A nanobody against a bacterial DUF3764 domain-containing protein

The target is a bacterial DUF3764 domain-containing protein: MTETTVLDFRLSNSFEEYRDHMNAPEQQAMFAQMGVSTFYIGVCKDDPTRATVMFQGPENVLHDVFINPETKPVVEASGHVYDGTVITRWLA

The starting nanobody, numbered sequentially rather than by an antibody scheme, is: EVQLVESGGGLVQPGGSLRLSCVGSGRGVFLSARGWYRQAPGQEPEFLARIEVSGEINYADSVKGRFTISRDLAKSTVYLQMDYLKPEDTAVYYCNANNDLFGINAWGQGTQVTVSS

Predicted starting complex, target first:
């Protein structure tokens, strides 16, 4: 069964910098190894310090990797402020 | 740097069960395929089981049906459940973390499993 994971978070950099990091070939290869893909990357129109990313992949994988404390420095290298991230999970 | 620590080995009678654990730490551990190998004295190392980052699992024919690999991604931990143990399963068991894309190839120090009556 597949799972959609939606992350809502604050940016410590510009959205352009964040988006370029997420779209980099190395980053996309890492997602592909996990069996996940990004199908939405966006910034809040009314607040450019807020962003949303939506992942599609195997059940539990993105979520369980994200909540692993070892993930925080990797996530924050993109400009995604780890603390305060809101996670929602959807089945289809 | 990825570090791996195995635990759960010990002495067990034939027909018994053991569950090995492999706790990983360090940057990149959650990006790695994880596997189990074993080596008995005077023998070449033997692949047992691997779980890919995506969750795809593969077993060696010699242990299929008796051994089960599983993981807890949130704790960077991989397990090997070993059932119906035989004296020929006696070996040092090693876990491995590998991701060639990021230059990761790490091994634990091993845990001894001894199956004897």
């Amino acid at each position: 069964m597949t799972e959609t994971t939606v992350l809502d978070f604050r940016l410590s950099n510009s959205f352009e910098e964040y988006r370029d990091h997420m779209n980099a070939p190395e980053q996309q290869a890492m997602f592909a190894q996990m069996g996940v893909s990004t199908f939405y990357i966006g910034v809040c129109k009314d607040d450019p310090t807020r962003a949303t990313v939506m992942f599609q992949g195997p059940e539990n994988v993105l979520h369980d990797v994200f909540i692993n404390p070892e993930t925080k420095p990797v996530v924050e290298a993109s400009g995604h402020v780890y603390d305060g991230t809101v996670i929602t999970r959807w089945l289809a | 740097e990825v570090q791996l620590v195995e635990s759960g080995g010990g002495l067990v009678q034939p027909g018994g069960s053991l569950r090995l654990s492999c706790v990983g730490s360090g940057r990149g551990v959650f990006l790695s395929a994880r596997g189990w190998y074993r080596q008995a004295p005077g023998q070449e190392p033997e692949f047992l089981a691997r779980i890919e980052v995506s969750g795809e699992i593969n077993y060696a024919d010699s242990v299929k049906g008796r051994f089960t690999i599983s993981r807890d991604l949130a704790k960077s931990t991989v397990y090997l459940q070993m059932d119906y143990l035989k004296p020929e399963d006696t070996a040092v068991y090693y876990c491995n973390a590998n991701n060639d894309l990021f230059g990761i190839n790490a091994w634990g120090q091993g845990t001894q499993v001894t199956v004897s009556s």

All structures and binding effects here are model predictions, and experiments might show something different.

The first variant makes the change L31->H in the binder's CDR1, where leucine rests against target M30. The predicted effect is strongly negative, and the model finds no reliable placement for the nanobody. A likely reason is that the polar imidazole ring is a poor substitute for a hydrophobic group beside methionine. The starting design remains the parent.

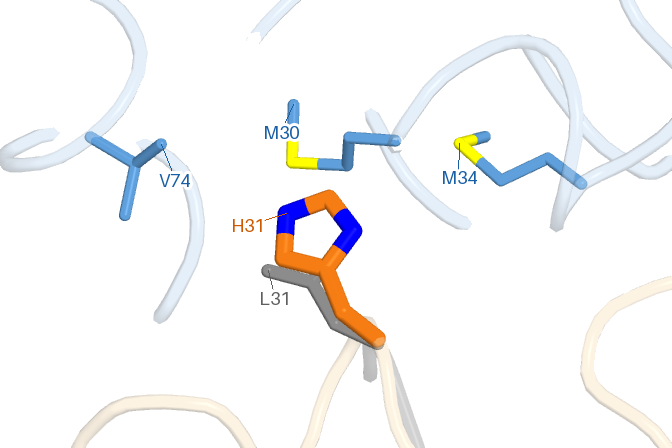
L31->H is laid onto the parent's pose near target M30, M34 and V74, with the old side chain in gray, the new one in orange and target residues in blue. Dashes in these pictures mark polar contacts in a single prediction; the text follows the consensus of the predictions, so the two can differ.

In CDR2, V53->Q replaces a valine that lies against target Q33 and M34. Predicted affinity decreases sharply, and no well-defined complex emerges. Glutamine is longer and carries an amide that needs hydrogen-bond partners, so it probably fits badly where a compact nonpolar group meets M34. Valine stays.

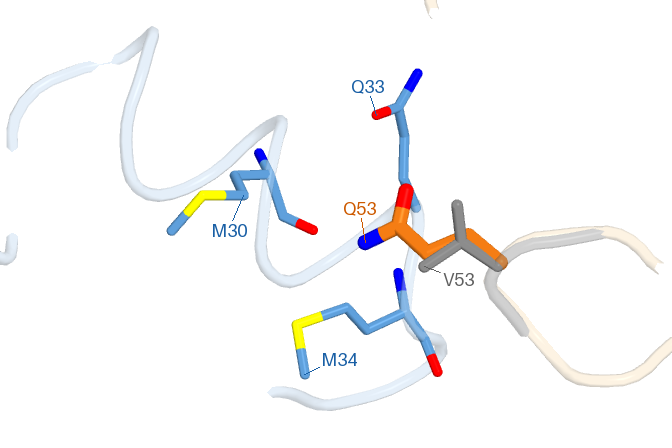
V53->Q is overlaid on the parent's pose beside target M30, Q33 and M34.

L101->W enlarges a CDR3 residue that touches target A29 and Q33. This variant ranks about level with the parent. The tryptophan covers target E26, A29 and M30, and binder L31 gains contact with target M34. The ring seems to trade one patch of helix surface for another of similar value, and the change is not kept.

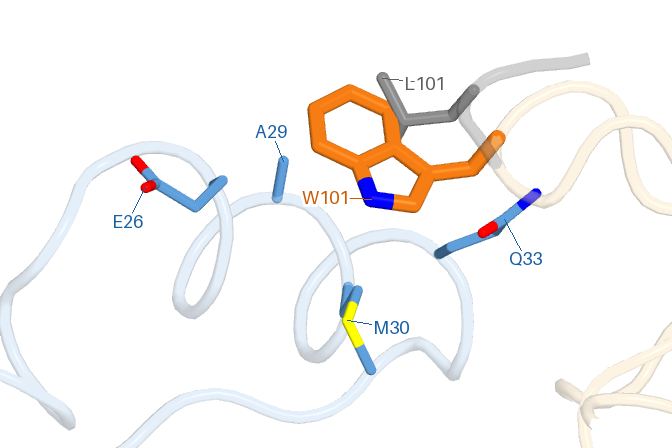
L101->W is shown with target E26, A29, M30 and Q33.

L31->Y puts a phenol ring in place of the CDR1 leucine next to target M30. Predicted affinity is essentially unchanged. Tyrosine reaches both M30 and M34 of the target, and the backbone of binder A74 gains a hydrogen bond to target N68, while binder L101 loses touch with target A29. Since this larger ring is tolerated, histidine's difficulty is more plausibly polarity than size. The parent keeps its leucine.

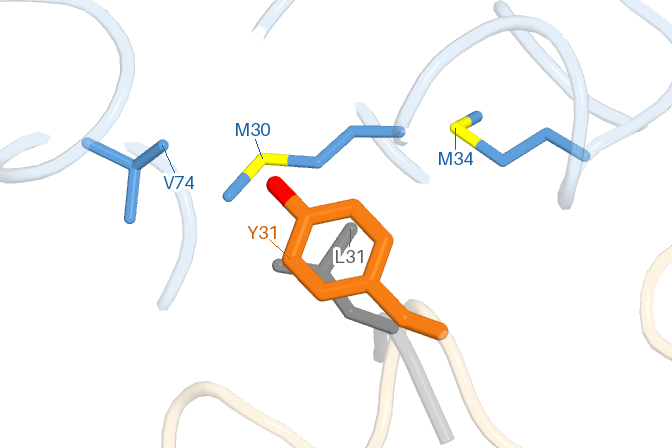
L31->Y appears beside target M30, M34 and V74.

S54->R alters a CDR2 serine whose backbone hydrogen-bonds to the backbone of target Q33. The computed effect is neutral. Arginine instead bonds to the backbone of target A32 and lies against G35. Elsewhere, binder A74 gains its bond to target N68 and binder F102 meets target Q33, but binder F30 loses target E70 and T71, and binder L101 loses target A29. Gains and losses may cancel, and the change is set aside.

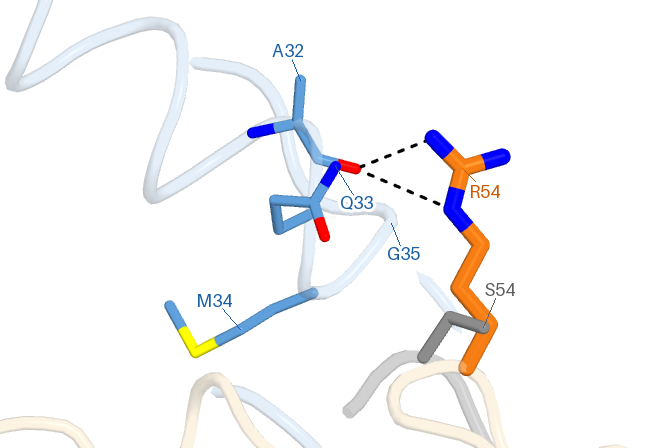
S54->R is drawn with target A32, Q33, M34 and G35.

S54->K places lysine at the same site, where the parent has its backbone bond to target Q33. The modelled interaction is about as strong as before. Lysine leans on target Q33 and G35 without that bond, while the contacts of binder F30 with target E70 and binder L101 with target A29 lapse. This position appears to accept long cationic side chains without profiting from them, and serine remains.

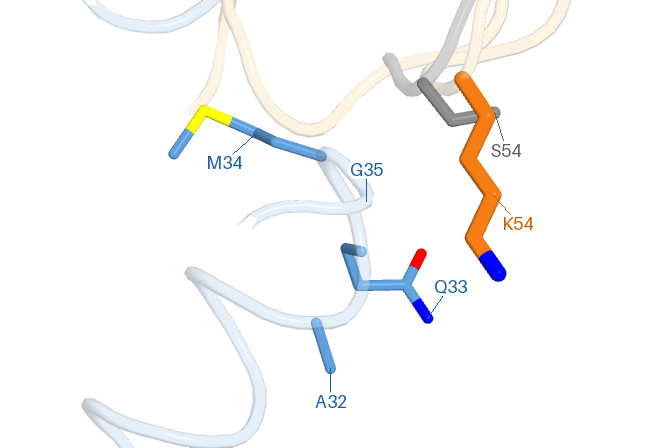
S54->K is drawn with target A32, Q33, M34 and G35.

G26->N + V53->W changes both a CDR1 glycine, whose backbone hydrogen-bonds to target E70, and the valine against target Q33 and M34. The pair is computed to be highly unfavorable, leaving the binding geometry uncertain. Tryptophan may crowd the valine's site, or asparagine may disturb a loop shape that depends on glycine. The two effects cannot be separated, and neither change is kept.

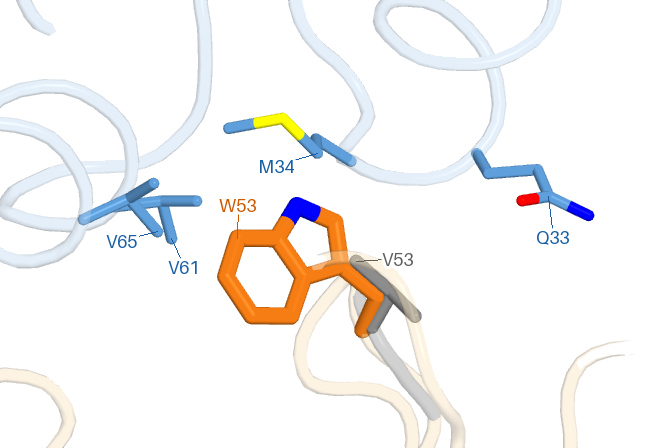
V53->W is laid onto the parent's pose among target Q33, M34, V61 and V65.

R27->G + N99->F removes a CDR1 arginine that only grazes target E70, P73 and V74, and replaces a CDR3 asparagine that hydrogen-bonds to target Q33. Predicted affinity increases, and this variant becomes the parent. G27 makes no lasting contact, while F99 lies against Q33. Binder L31 also gains target M34, and the backbone of binder A74 bonds to target N68. Aromatic packing may be worth more than a hydrogen bond for which water competes, or glycine may let CDR1 settle, but neither change is tested alone.

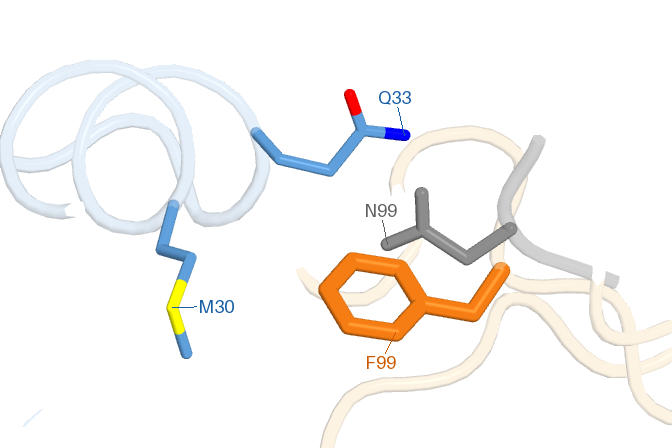
N99->F is shown next to target M30 and Q33.

F30->N exchanges the CDR1 phenylalanine that sits among target V65, E70, T71 and V74. The variant ranks far lower than the new parent and has no dependable bound arrangement. A small amide probably cannot replace the broad nonpolar face that the ring presents to the two valines. Phenylalanine is retained.

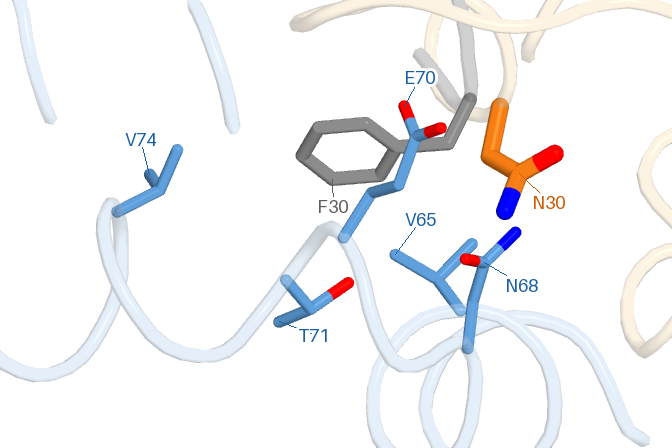
F30->N is overlaid on the parent's pose with target V65, N68, E70, T71 and V74.

E52->D shortens a CDR2 glutamate that has only a glancing contact with target Q33. The predicted effect is negligible. Aspartate has no persistent target contact, which suggests that neither acid contributes much to the interface. The parent is unchanged.

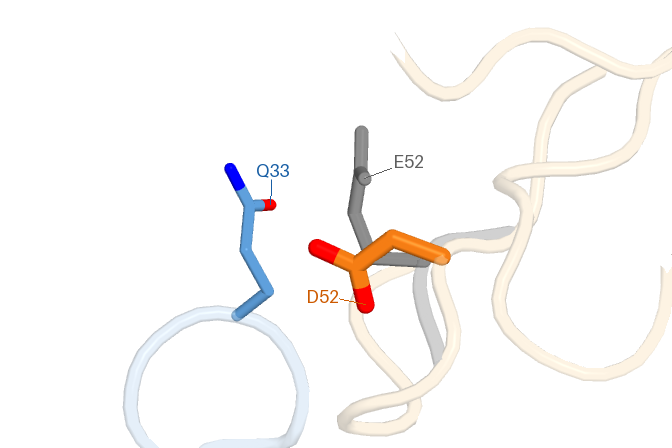
E52->D appears near target Q33.

F30->R puts arginine in place of the ring that contacts target V65, E70, T71 and V74. The modelled interaction gets much weaker, and the nanobody cannot be placed with confidence. Although E70 offers an opposite charge, any attraction apparently fails to make up for the lost hydrophobic packing. The change is dropped.

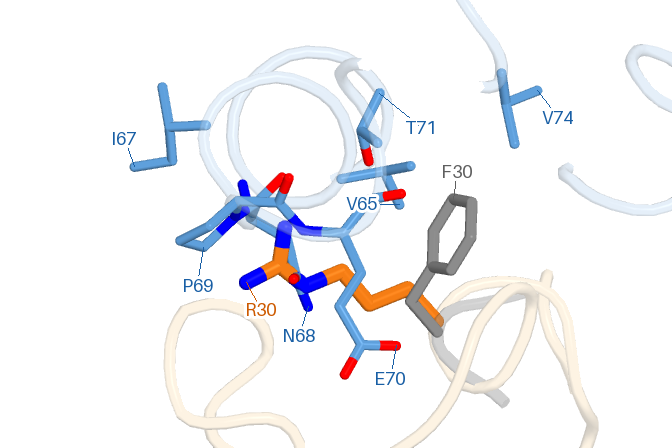
F30->R is laid onto the parent's pose near target residues including V65, E70, T71 and V74.

G26->S + V53->A adds a side chain to the glycine bonded to target E70 and trims the valine, which in this parent touches target M34. Predicted affinity decreases steeply, with no trustworthy structure to inspect. Alanine may cover too little of M34, and serine may restrict the CDR1 backbone. Either or both could be responsible, and the parent stands.

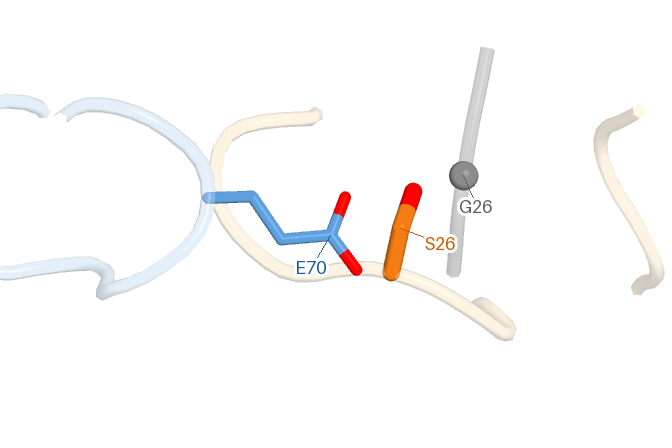
G26->S is overlaid on the parent's pose beside target E70.

V53->W + S54->R enlarges adjacent CDR2 residues: the valine on target M34 and the serine, which now only brushes target Q33, M34, G35, P58 and V61. The predicted effect is strongly negative, and the complex is poorly defined. Because S54->R alone is neutral in the starting design, suspicion falls mainly on the bulk of tryptophan, although the parent differs and the two changes may interact. Both are discarded.

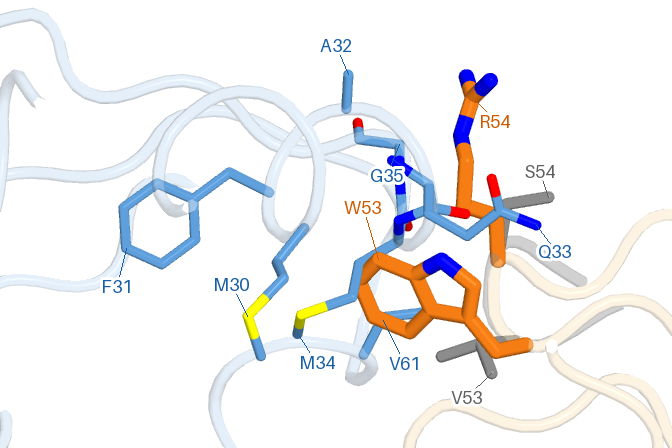
V53->W + S54->R is laid onto the parent's pose with target M30 through G35 and V61.

F30->Y adds a hydroxyl to the ring lying against target V65, E70, T71 and V74. The change is computed to be unfavorable, though less so than asparagine or arginine here. Tyrosine keeps V65, E70 and T71 but loses V74. The ring seems to preserve most of the fit, while accommodating the hydroxyl may shift it or carry a desolvation cost. Phenylalanine stays.

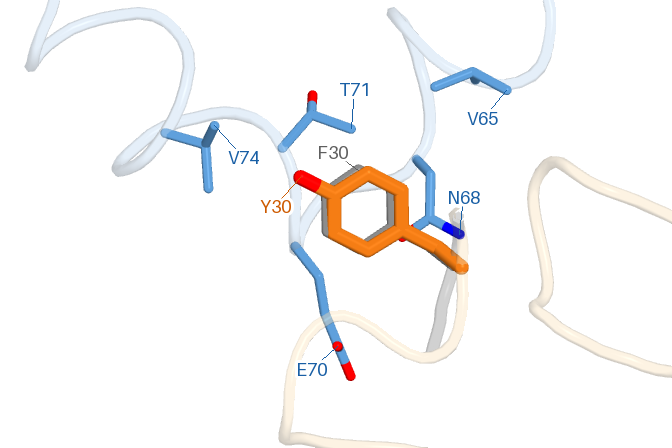
F30->Y is shown among target V65, N68, E70, T71 and V74.

G28->R introduces a long side chain at a CDR1 position with no regular target contact. The modelled interaction gets stronger, and the change passes into the parent. Arginine lies against target V74. No salt bridge is seen, so the benefit may come from its methylene groups covering nonpolar surface, or from a less flexible loop.

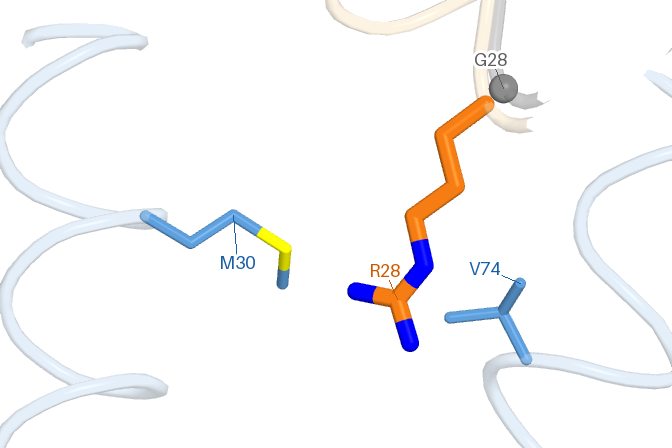
G28->R is drawn with target M30 and V74.

L31->V shortens the CDR1 leucine, which now touches target M30 and M34. The variant ranks higher than the parent and is adopted. Valine keeps both methionine contacts, and its backbone gains a hydrogen bond to target Q33. A smaller side chain that is still hydrophobic plausibly lets the main chain approach the target helix.

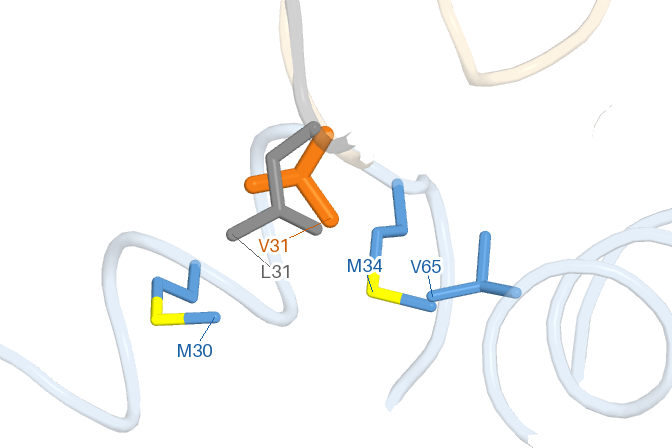
L31->V appears with target M30, M34 and V65.

The best design overall carries R27->G + G28->R + L31->V + N99->F. It ranks far higher than the start, and its interface is predicted with confidence. Its sequence is: EVQLVESGGGLVQPGGSLRLSCVGSGGRVFVSARGWYRQAPGQEPEFLARIEVSGEINYADSVKGRFTISRDLAKSTVYLQMDYLKPEDTAVYYCNANFDLFGINAWGQGTQVTVSS

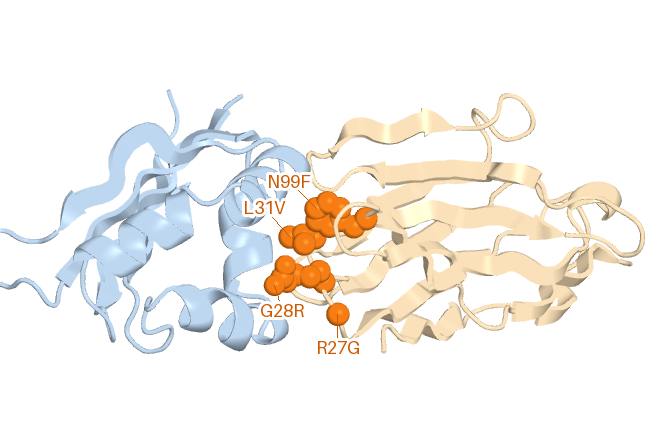
The whole final complex shows the target in pale blue and the binder in pale orange, with side chains that differ from the start as orange spheres.

The predictions favor a binder that covers two largely helical patches of the target, one around M30, Q33 and M34 and the other running from V61 to V74. On the first, they favor compact hydrophobic side chains at binder positions 31 and 53, with valine the best of those tried at each. Binder F99 and F102 add aromatic contact with target M30, although the benefit of F99 is seen only together with G27.

On the second patch, the predictions favor phenylalanine at binder position 30 and arginine at 28, which in the final complex spans target V74 and M30. The backbone of binder G26 bonds to target E70. Framework residues L73, A74 and S76, which are never varied, hydrogen-bond to target N68, and the first two also cover target V61, D64, V65 and I67.

The predictions disfavor polar or charged replacements for binder F30, even tyrosine, as well as histidine at 31 and glutamine at 53. Resizing binder V53 or replacing G26 also looks risky, on the evidence of paired changes only. Tryptophan at 101, a positive charge at 54 and a shorter acid at 52 are tolerated but bring no predicted gain.